Q: What chemical problem does a binder face on the carrier domain of gramicidin S synthase 1 from Brevibacillus brevis?

A: The site spans helices and loops, mixing greasy side chains with polar groups. A binder has to cover the former while replacing any hydrogen bonds to water that it takes from the latter. All structures and binding effects here are inferred by computation, not observed.

Q: These are the starting sequences, each numbered sequentially rather than by an antibody scheme.

Target: APRNEIEETLVTIWQDVLGIEKIGIKDNFYALGGDSIKAIQVAARLHSYQLKLETKDLLKYPTIDQLVHYIKDSK

Nanobody binder: QVQLQESGGGLVQPGGSLRLSCAASGTDDDIDNAGWYRQAPGKERELVASIFEYGNIDYAESVEGRFTISRDNVKNTLYLQMNSLKPEDTAMYYCRDFDTDSWGQGTQVTVSS

The predicted pose of the binder on its target:
């Protein structure tokens, strides 16, 4: 099935913030080297796409799959 | 500032079990979002298990089915039950609080005959 636009945006942001080319949507942000500073960078990047995310949301939804679901539901 | 203290490491034979503990102190907040990392000599530190306050639990593929992460909010303590231990599990094990990015000083696990 085609991937949604929010999912593609998150993959790109995580690639840039974490410095990793290969990102799976089920990969854990903290397993990939995430921390609170990188969570701020992710949230800031999402703001430029008009998507609101708090850094604590990455503790609630540490994978892209979960985060996409959360963002869609909070429209 | 939270302080984390690991314990429960030691020397065991292959196939043995250990339970690691990580006691959190210095804050009113529970240890809610946390994980266990390990670092073998000459290797990078890797996340082996994580637990999140909203129900997510993840394991590294190399330990899945053998390790169990849990926590006791009354004691403010994180646990790692390690079963069916292998020589490859030999490492310094660290707990990490994801909310504060705090690390413990580590406890050594050595699996050798």
């Amino acid at each position: 099935a085609p991937r949604n636009e929010i999912e593609e945006t998150l993959v790109t942001i995580w690639q840039d913030v974490l410095g990793i080319e290969k990102i799976g949507i089920k990969d854990n942000f903290y397993a990939l080297g995430g921390d609170s500073i990188k969570a701020i960078q992710v949230a800031a990047r999402l703001h430029s796409y008009q998507l609101k995310l708090e850094t604590k949301d990455l503790l609630k939804y540490p994978t892209i799959d979960q985060l996409v679901h959360y963002i869609k539901d909070s429209k | 500032q939270v302080q984390l203290q690991e314990s429960g490491g030691g020397l065991v034979q292959p196939g043995g079990s250990l339970r690691l503990s990580c006691a959190a102190s210095g804050t009113d907040d529970d240890i809610d979002n946390a994980g266990w990392y390990r670092q073998a000599p000459g290797k990078e530190r890797e996340l082996v298990a994580s637990i999140f306050e909203y129900g997510n639990i993840d394991y590294a593929e190399s330990v899945e089915g053998r390790f169990t992460i849990s926590r006791d909010n009354v004691k403010n303590t994180l646990y790692l039950q390690m079963n069916s231990l292998k020589p490859e599990d030999t490492a310094m094990y660290y707990c990490r609080d994801f909310d504060t990015d705090s690390w413990g000083q580590g406890t050594q696990v050595t699996v050798s005959s």

Each round mutates the parent, meaning the best design so far. In the first, the binder's CDR3 residue Asp101 lies against the target's Ser36, hydrogen bonding to its side chain and backbone. Will the target be bound less tightly with serine in place of Asp101?

A: Yes, less tightly by prediction, so the parent stays. The variant has no reliable pose. Serine is shorter and uncharged, and probably cannot reproduce the carboxylate's hold on Ser36.

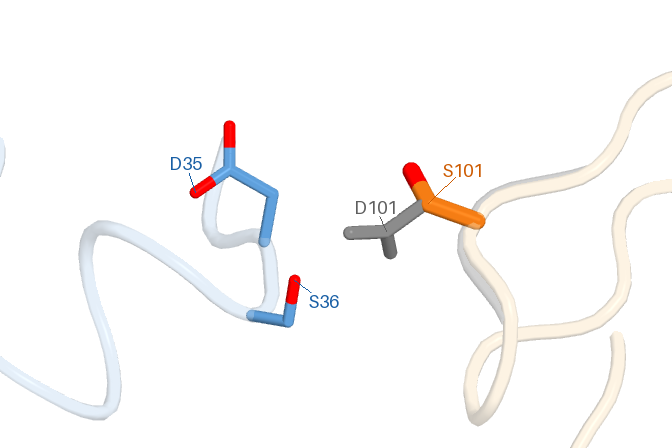
Serine in place of Asp101, overlaid on the parent's pose near target Asp35 and Ser36, with the old side chain gray, the new one orange and target residues blue. Dashes in these pictures mark polar contacts in a single prediction; the description keeps to bonds found in a majority of the models.

Q: In the binder's CDR2, Ser50 hydrogen bonds to the target's Asn28. Does histidine in place of Ser50 improve binding over the parent?

A: No, predicted binding declines, and the mutation is dropped. No trustworthy pose emerges. Histidine can also hydrogen bond, but its ring may be too bulky for the space a small hydroxyl occupies.

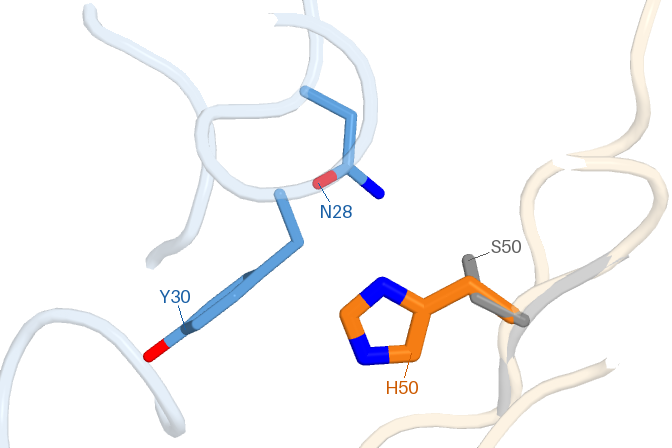
Histidine in place of Ser50, overlaid on the parent's pose near target Asn28 and Tyr30.

Q: Asn56, also in CDR2, hydrogen bonds to the target's Gln66. Suppose phenylalanine goes in place of Asn56. Is that an upgrade?

A: Yes, a large predicted upgrade, and this becomes the parent. The hydrogen bond is gone, but the ring rests on the target's Asn28, Pro62 and Thr63, while the binder's Glu53 gains contact with target Lys60. Covering the nonpolar parts of proline and threonine is probably worth more than the lost bond.

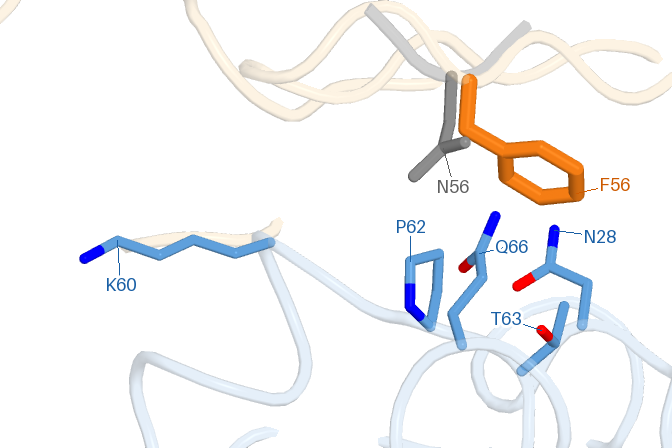
Phenylalanine in place of Asn56, with target Asn28, Lys60, Pro62, Thr63 and Gln66.

Q: The binder's Phe52, in CDR2, sits against target Asn28, Tyr30, Leu59 and Pro62. Which way does binding move with alanine in place of Phe52?

A: Sharply downward in the prediction, so Phe52 stays. The variant cannot be placed with confidence. A methyl group would leave most of that largely hydrophobic patch uncovered.

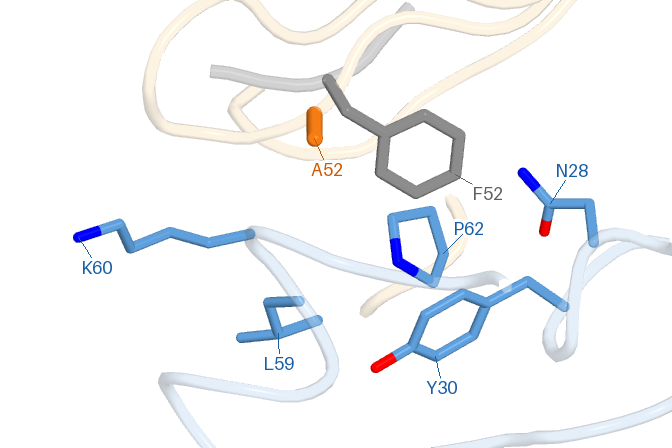
Alanine in place of Phe52, with target Asn28, Tyr30, Leu59, Lys60 and Pro62.

Q: Asn33, in the binder's CDR1, touches target Leu59. Will binding be weaker with serine in place of Asn33?

A: No, it is predicted to be tighter, and serine is carried forward. Ser33 keeps the contact and adds a hydrogen bond to Leu59's backbone. The binder's Glu53 also forms a backbone-to-backbone bond with Leu59, although its Phe56 loses touch with target Asn28. The shorter side chain may let the binder settle closer to the target's main chain.

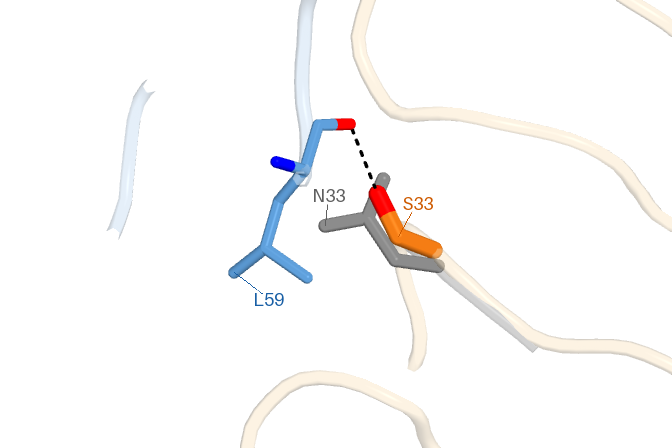
Serine in place of Asn33, beside target Leu59.

Q: The binder's Asp99, in CDR3, also leans on target Leu59. Does leucine in place of Asp99 improve on the parent?

A: No, computed binding is on a par, and Asp99 stays. Leucine touches the same residue. A greasy partner might seem better suited to Leu59, but the contact may be too peripheral for that to matter.

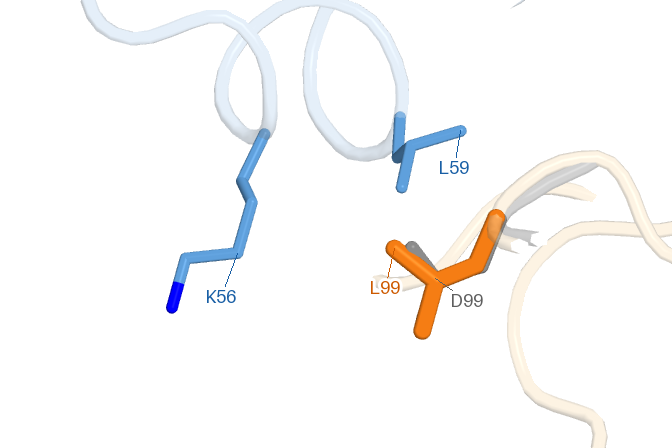
Leucine in place of Asp99, with target Lys56 and Leu59.

Q: The binder's Glu53, in CDR2, has that backbone bond to target Leu59 and lies along Lys60. Would methionine in place of Glu53 be an upgrade?

A: No, the prediction is more of a wash, so the parent stands. Methionine preserves both interactions. The backbone bond needs no particular side chain, and glutamate's charge apparently adds little, even beside a lysine.

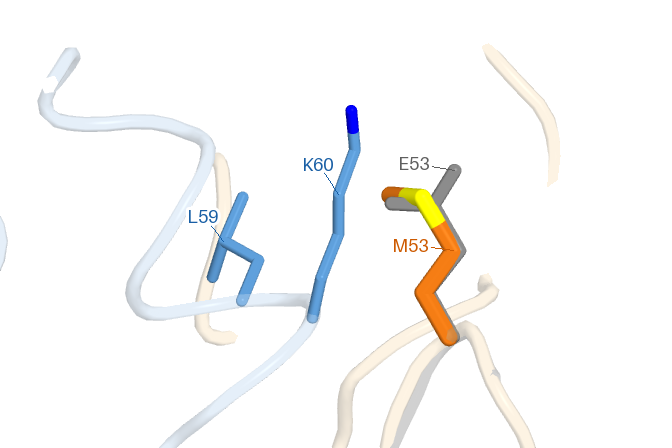
Methionine in place of Glu53, with target Leu59 and Lys60.

Q: Back to the binder's Phe52, lying on target Asn28, Tyr30, Leu59 and Pro62. Where does binding go with asparagine in place of Phe52?

A: Far downward, as modelled, and the mutation is discarded. The binder adopts a different pose, with Asn52 hydrogen bonding to the backbone of target Lys60 and touching Tyr61. A small polar amide seems a poor substitute for the ring's broad contact.

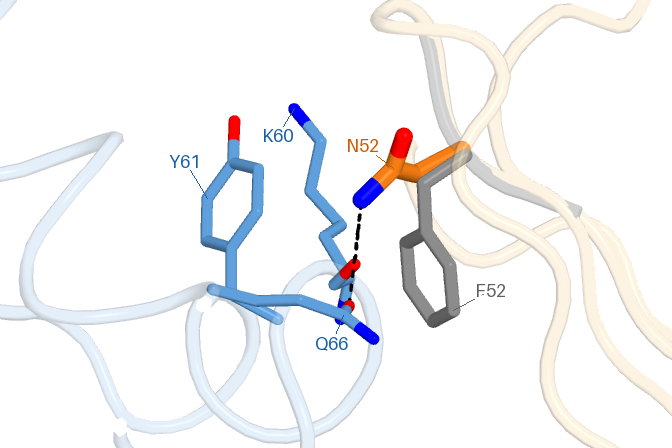
Asparagine in place of Phe52, with the parent overlaid on the variant's pose near target Lys60, Tyr61 and Gln66.

Q: Will the target be held less tightly with leucine in place of Phe52, facing that same patch?

A: Yes, much less tightly by prediction, so phenylalanine remains. There is no dependable pose. Since alanine, asparagine and leucine all fall far short, greasiness alone seems insufficient, and the ring's size and flat shape probably matter.

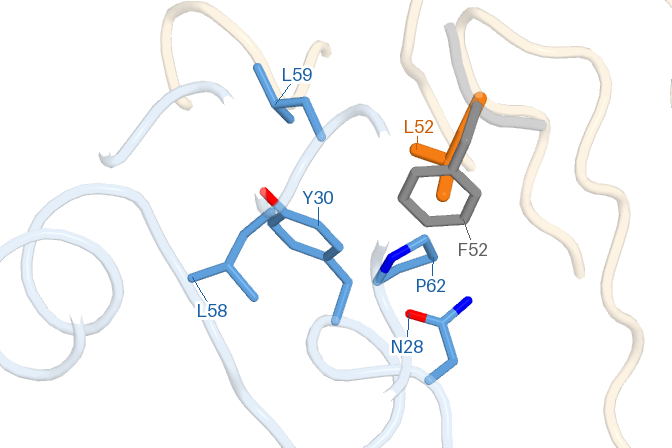
Leucine in place of Phe52, with target Asn28, Tyr30, Leu58, Leu59 and Pro62.

Q: The binder's Phe98, in CDR3, rests on target Tyr30. Does alanine in place of Phe98 improve binding?

A: No, predicted binding declines steeply, and the parent is kept. The variant finds no convincing pose. Losing the contact between aromatic rings is a likely cause, though Phe98 could also support the shape of its own loop.

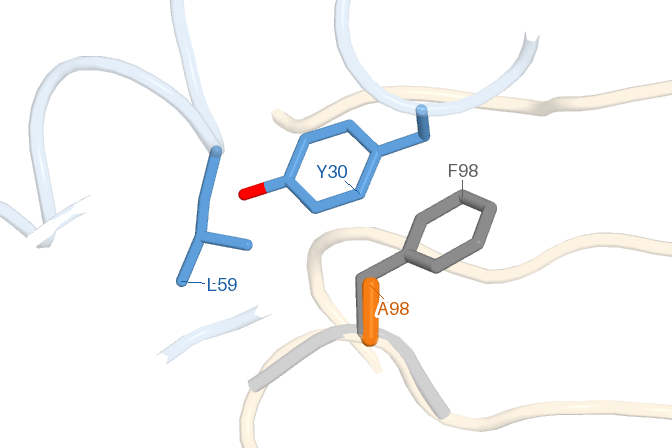
Alanine in place of Phe98, overlaid on the parent's pose near target Tyr30 and Leu59.

Q: Asp58, in the binder's CDR2, hydrogen bonds to target Asn28. Suppose it is methionine in place of Asp58. Is that an upgrade?

A: No, it is a wash in the prediction, and Asp58 stays. Methionine gives up the bond but lies against target Asn28 and Thr63, and the binder's Tyr37 gains a hydrogen bond to the backbone of target Tyr30. Meanwhile, binder Tyr54 loses contact with target Tyr61, and binder Phe56 with Thr63. The gains and losses plausibly cancel.

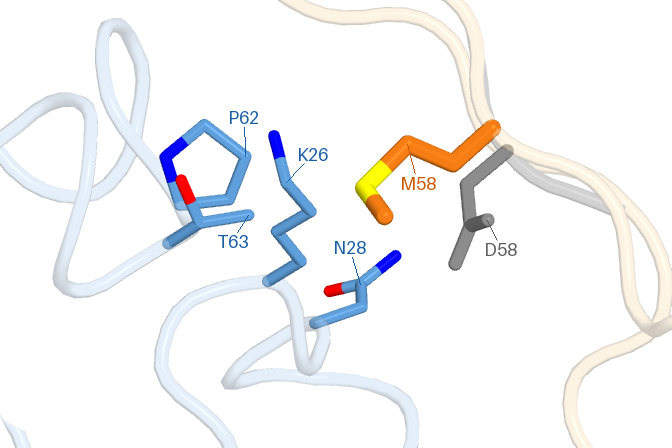
Methionine in place of Asp58, with target Lys26, Asn28, Pro62 and Thr63.

Q: The binder's Tyr54, in CDR2, lies against target Lys60 and Tyr61. Which direction does binding take with threonine in place of Tyr54?

A: Upward, by prediction, making this the new parent. Threonine still touches both residues and adds a hydrogen bond to Lys60's backbone, though binder Glu53 loses its backbone bond to target Leu59. A hydroxyl on a short side chain probably reaches the main chain more easily than tyrosine's distant one.

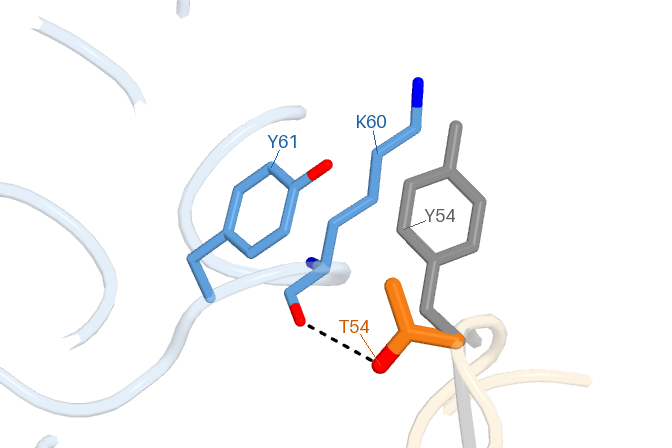
Threonine in place of Tyr54, with target Lys60 and Tyr61.

Q: The binder's Phe56 now covers target Pro62, Thr63 and Gln66. Will binding be looser with asparagine back in place of Phe56?

A: Yes, it is predicted to be looser, so Phe56 stays. Asparagine only grazes Gln66. This supports the inference that the ring's coverage helps, even with Ser33 and Thr54 present in the binder.

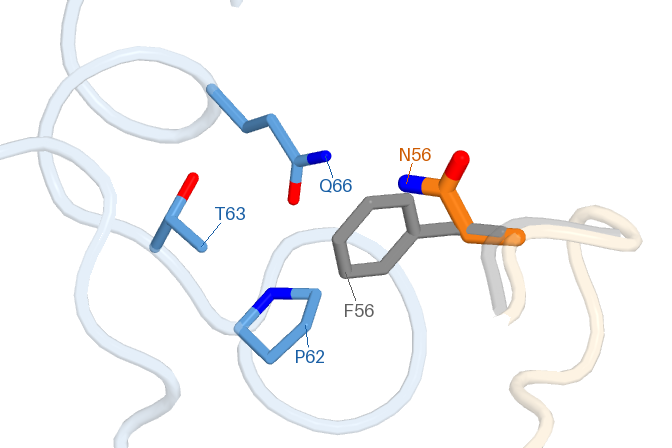
Asparagine in place of Phe56, with target Pro62, Thr63 and Gln66.

Q: The binder's Asp99 still touches target Leu59. With this newer parent, does leucine in place of Asp99 improve binding?

A: No, modelled binding is again on a par, and aspartate is retained. Leucine makes the same contact, suggesting that this spot cares little whether the side chain is charged or greasy.

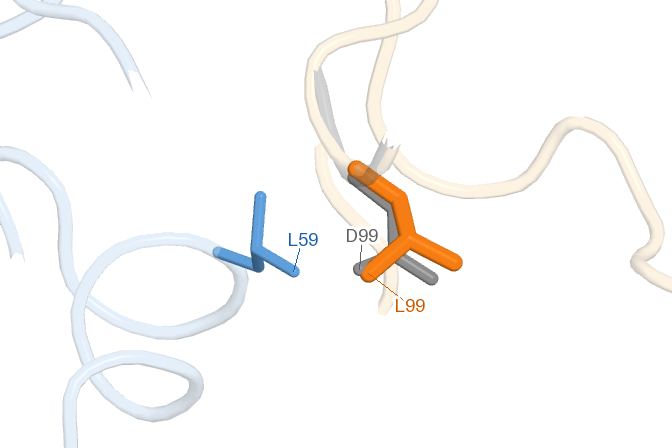
Leucine in place of Asp99, beside target Leu59.

Q: Asp30, in the binder's CDR1, has no lasting contact with the target. Would glycine in place of Asp30 be an upgrade?

A: No, the computed result is about even, and the parent stands. Glycine makes no stable contact either, and any added loop flexibility seems to matter little.

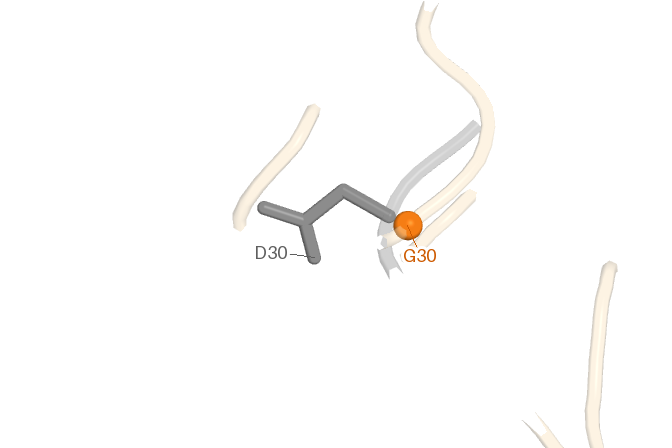
Glycine in place of Asp30, with no target residue near enough to draw.

Q: Its CDR1 neighbor Asp29 also lacks a steady partner on the target. Which way does binding move with phenylalanine in place of Asp29?

A: It stays essentially flat in the prediction, so the mutation is not kept. The ring finds no lasting contact, and a hydrophobic group presumably helps only when it has a surface to cover.

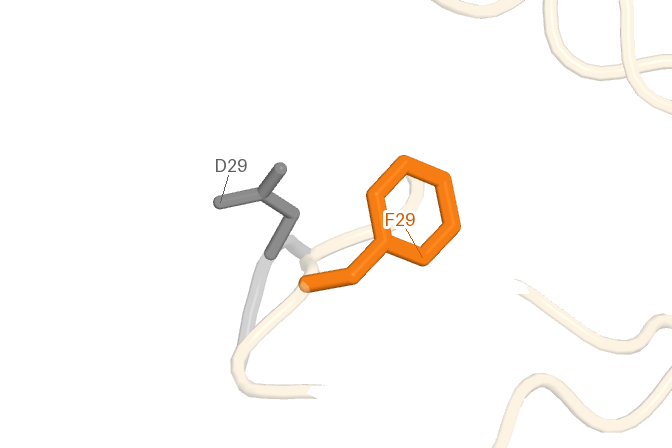
Phenylalanine in place of Asp29, with no target residue near enough to draw.

Q: The binder's Asp28, in the same loop, makes no consistent target contact. Will the target be bound less tightly with isoleucine in place of Asp28?

A: No, about equally tightly by prediction, and the parent is unchanged. Isoleucine also stays clear of the target, so this stretch probably faces solvent.

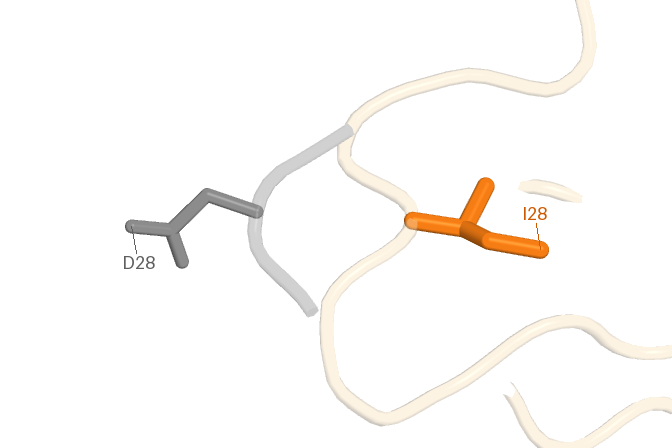
Isoleucine in place of Asp28, with the parent overlaid on the variant's pose and no target residue near enough to draw.

Q: Which design is best overall?

A: The one with serine in place of Asn33, threonine in place of Tyr54 and phenylalanine in place of Asn56. It is predicted to bind far better than the start, with a confidently modelled interface.

Its sequence is: QVQLQESGGGLVQPGGSLRLSCAASGTDDDIDSAGWYRQAPGKERELVASIFETGFIDYAESVEGRFTISRDNVKNTLYLQMNSLKPEDTAMYYCRDFDTDSWGQGTQVTVSS

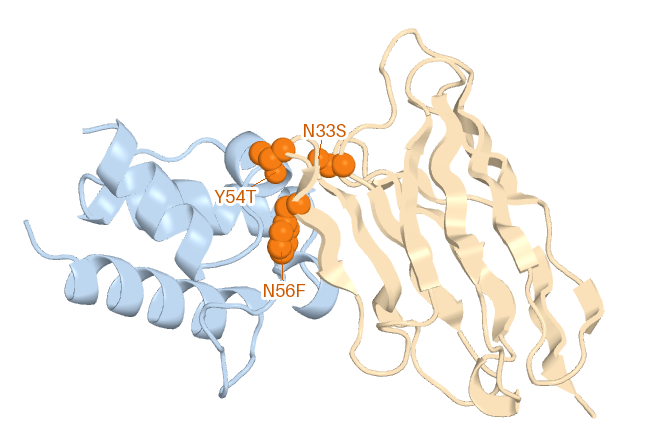
The final complex, with the target pale blue, the binder pale orange and side chains that differ from the start as orange spheres.

Q: So what does this target want from a binder?

A: The predictions favor aromatic rings at selected binder positions: Phe52 over target Tyr30, Leu59 and Pro62, Phe98 against Tyr30, and Phe56 across Pro62, Thr63 and Gln66. They also favor small hydroxyl side chains, with binder Ser33 bonding to the backbone of target Leu59, Thr54 to that of Lys60, and Ser50 to Asn28.

Binder Asp101 is preferred to serine at target Ser36, despite the like charge of target Asp35 nearby. The binder's Leu47 touches target Tyr30 and Ala31, and its Arg96 bonds to the backbone of Gly34, but neither is mutated, so their importance is unknown.

The predictions argue against shrinking the binder's rings at 52, 56 or 98, or putting a bulky histidine at 50. They show little to gain from greasier side chains at binder positions 53, 58 and 99, or from changing 28 to 30, which lie off the interface.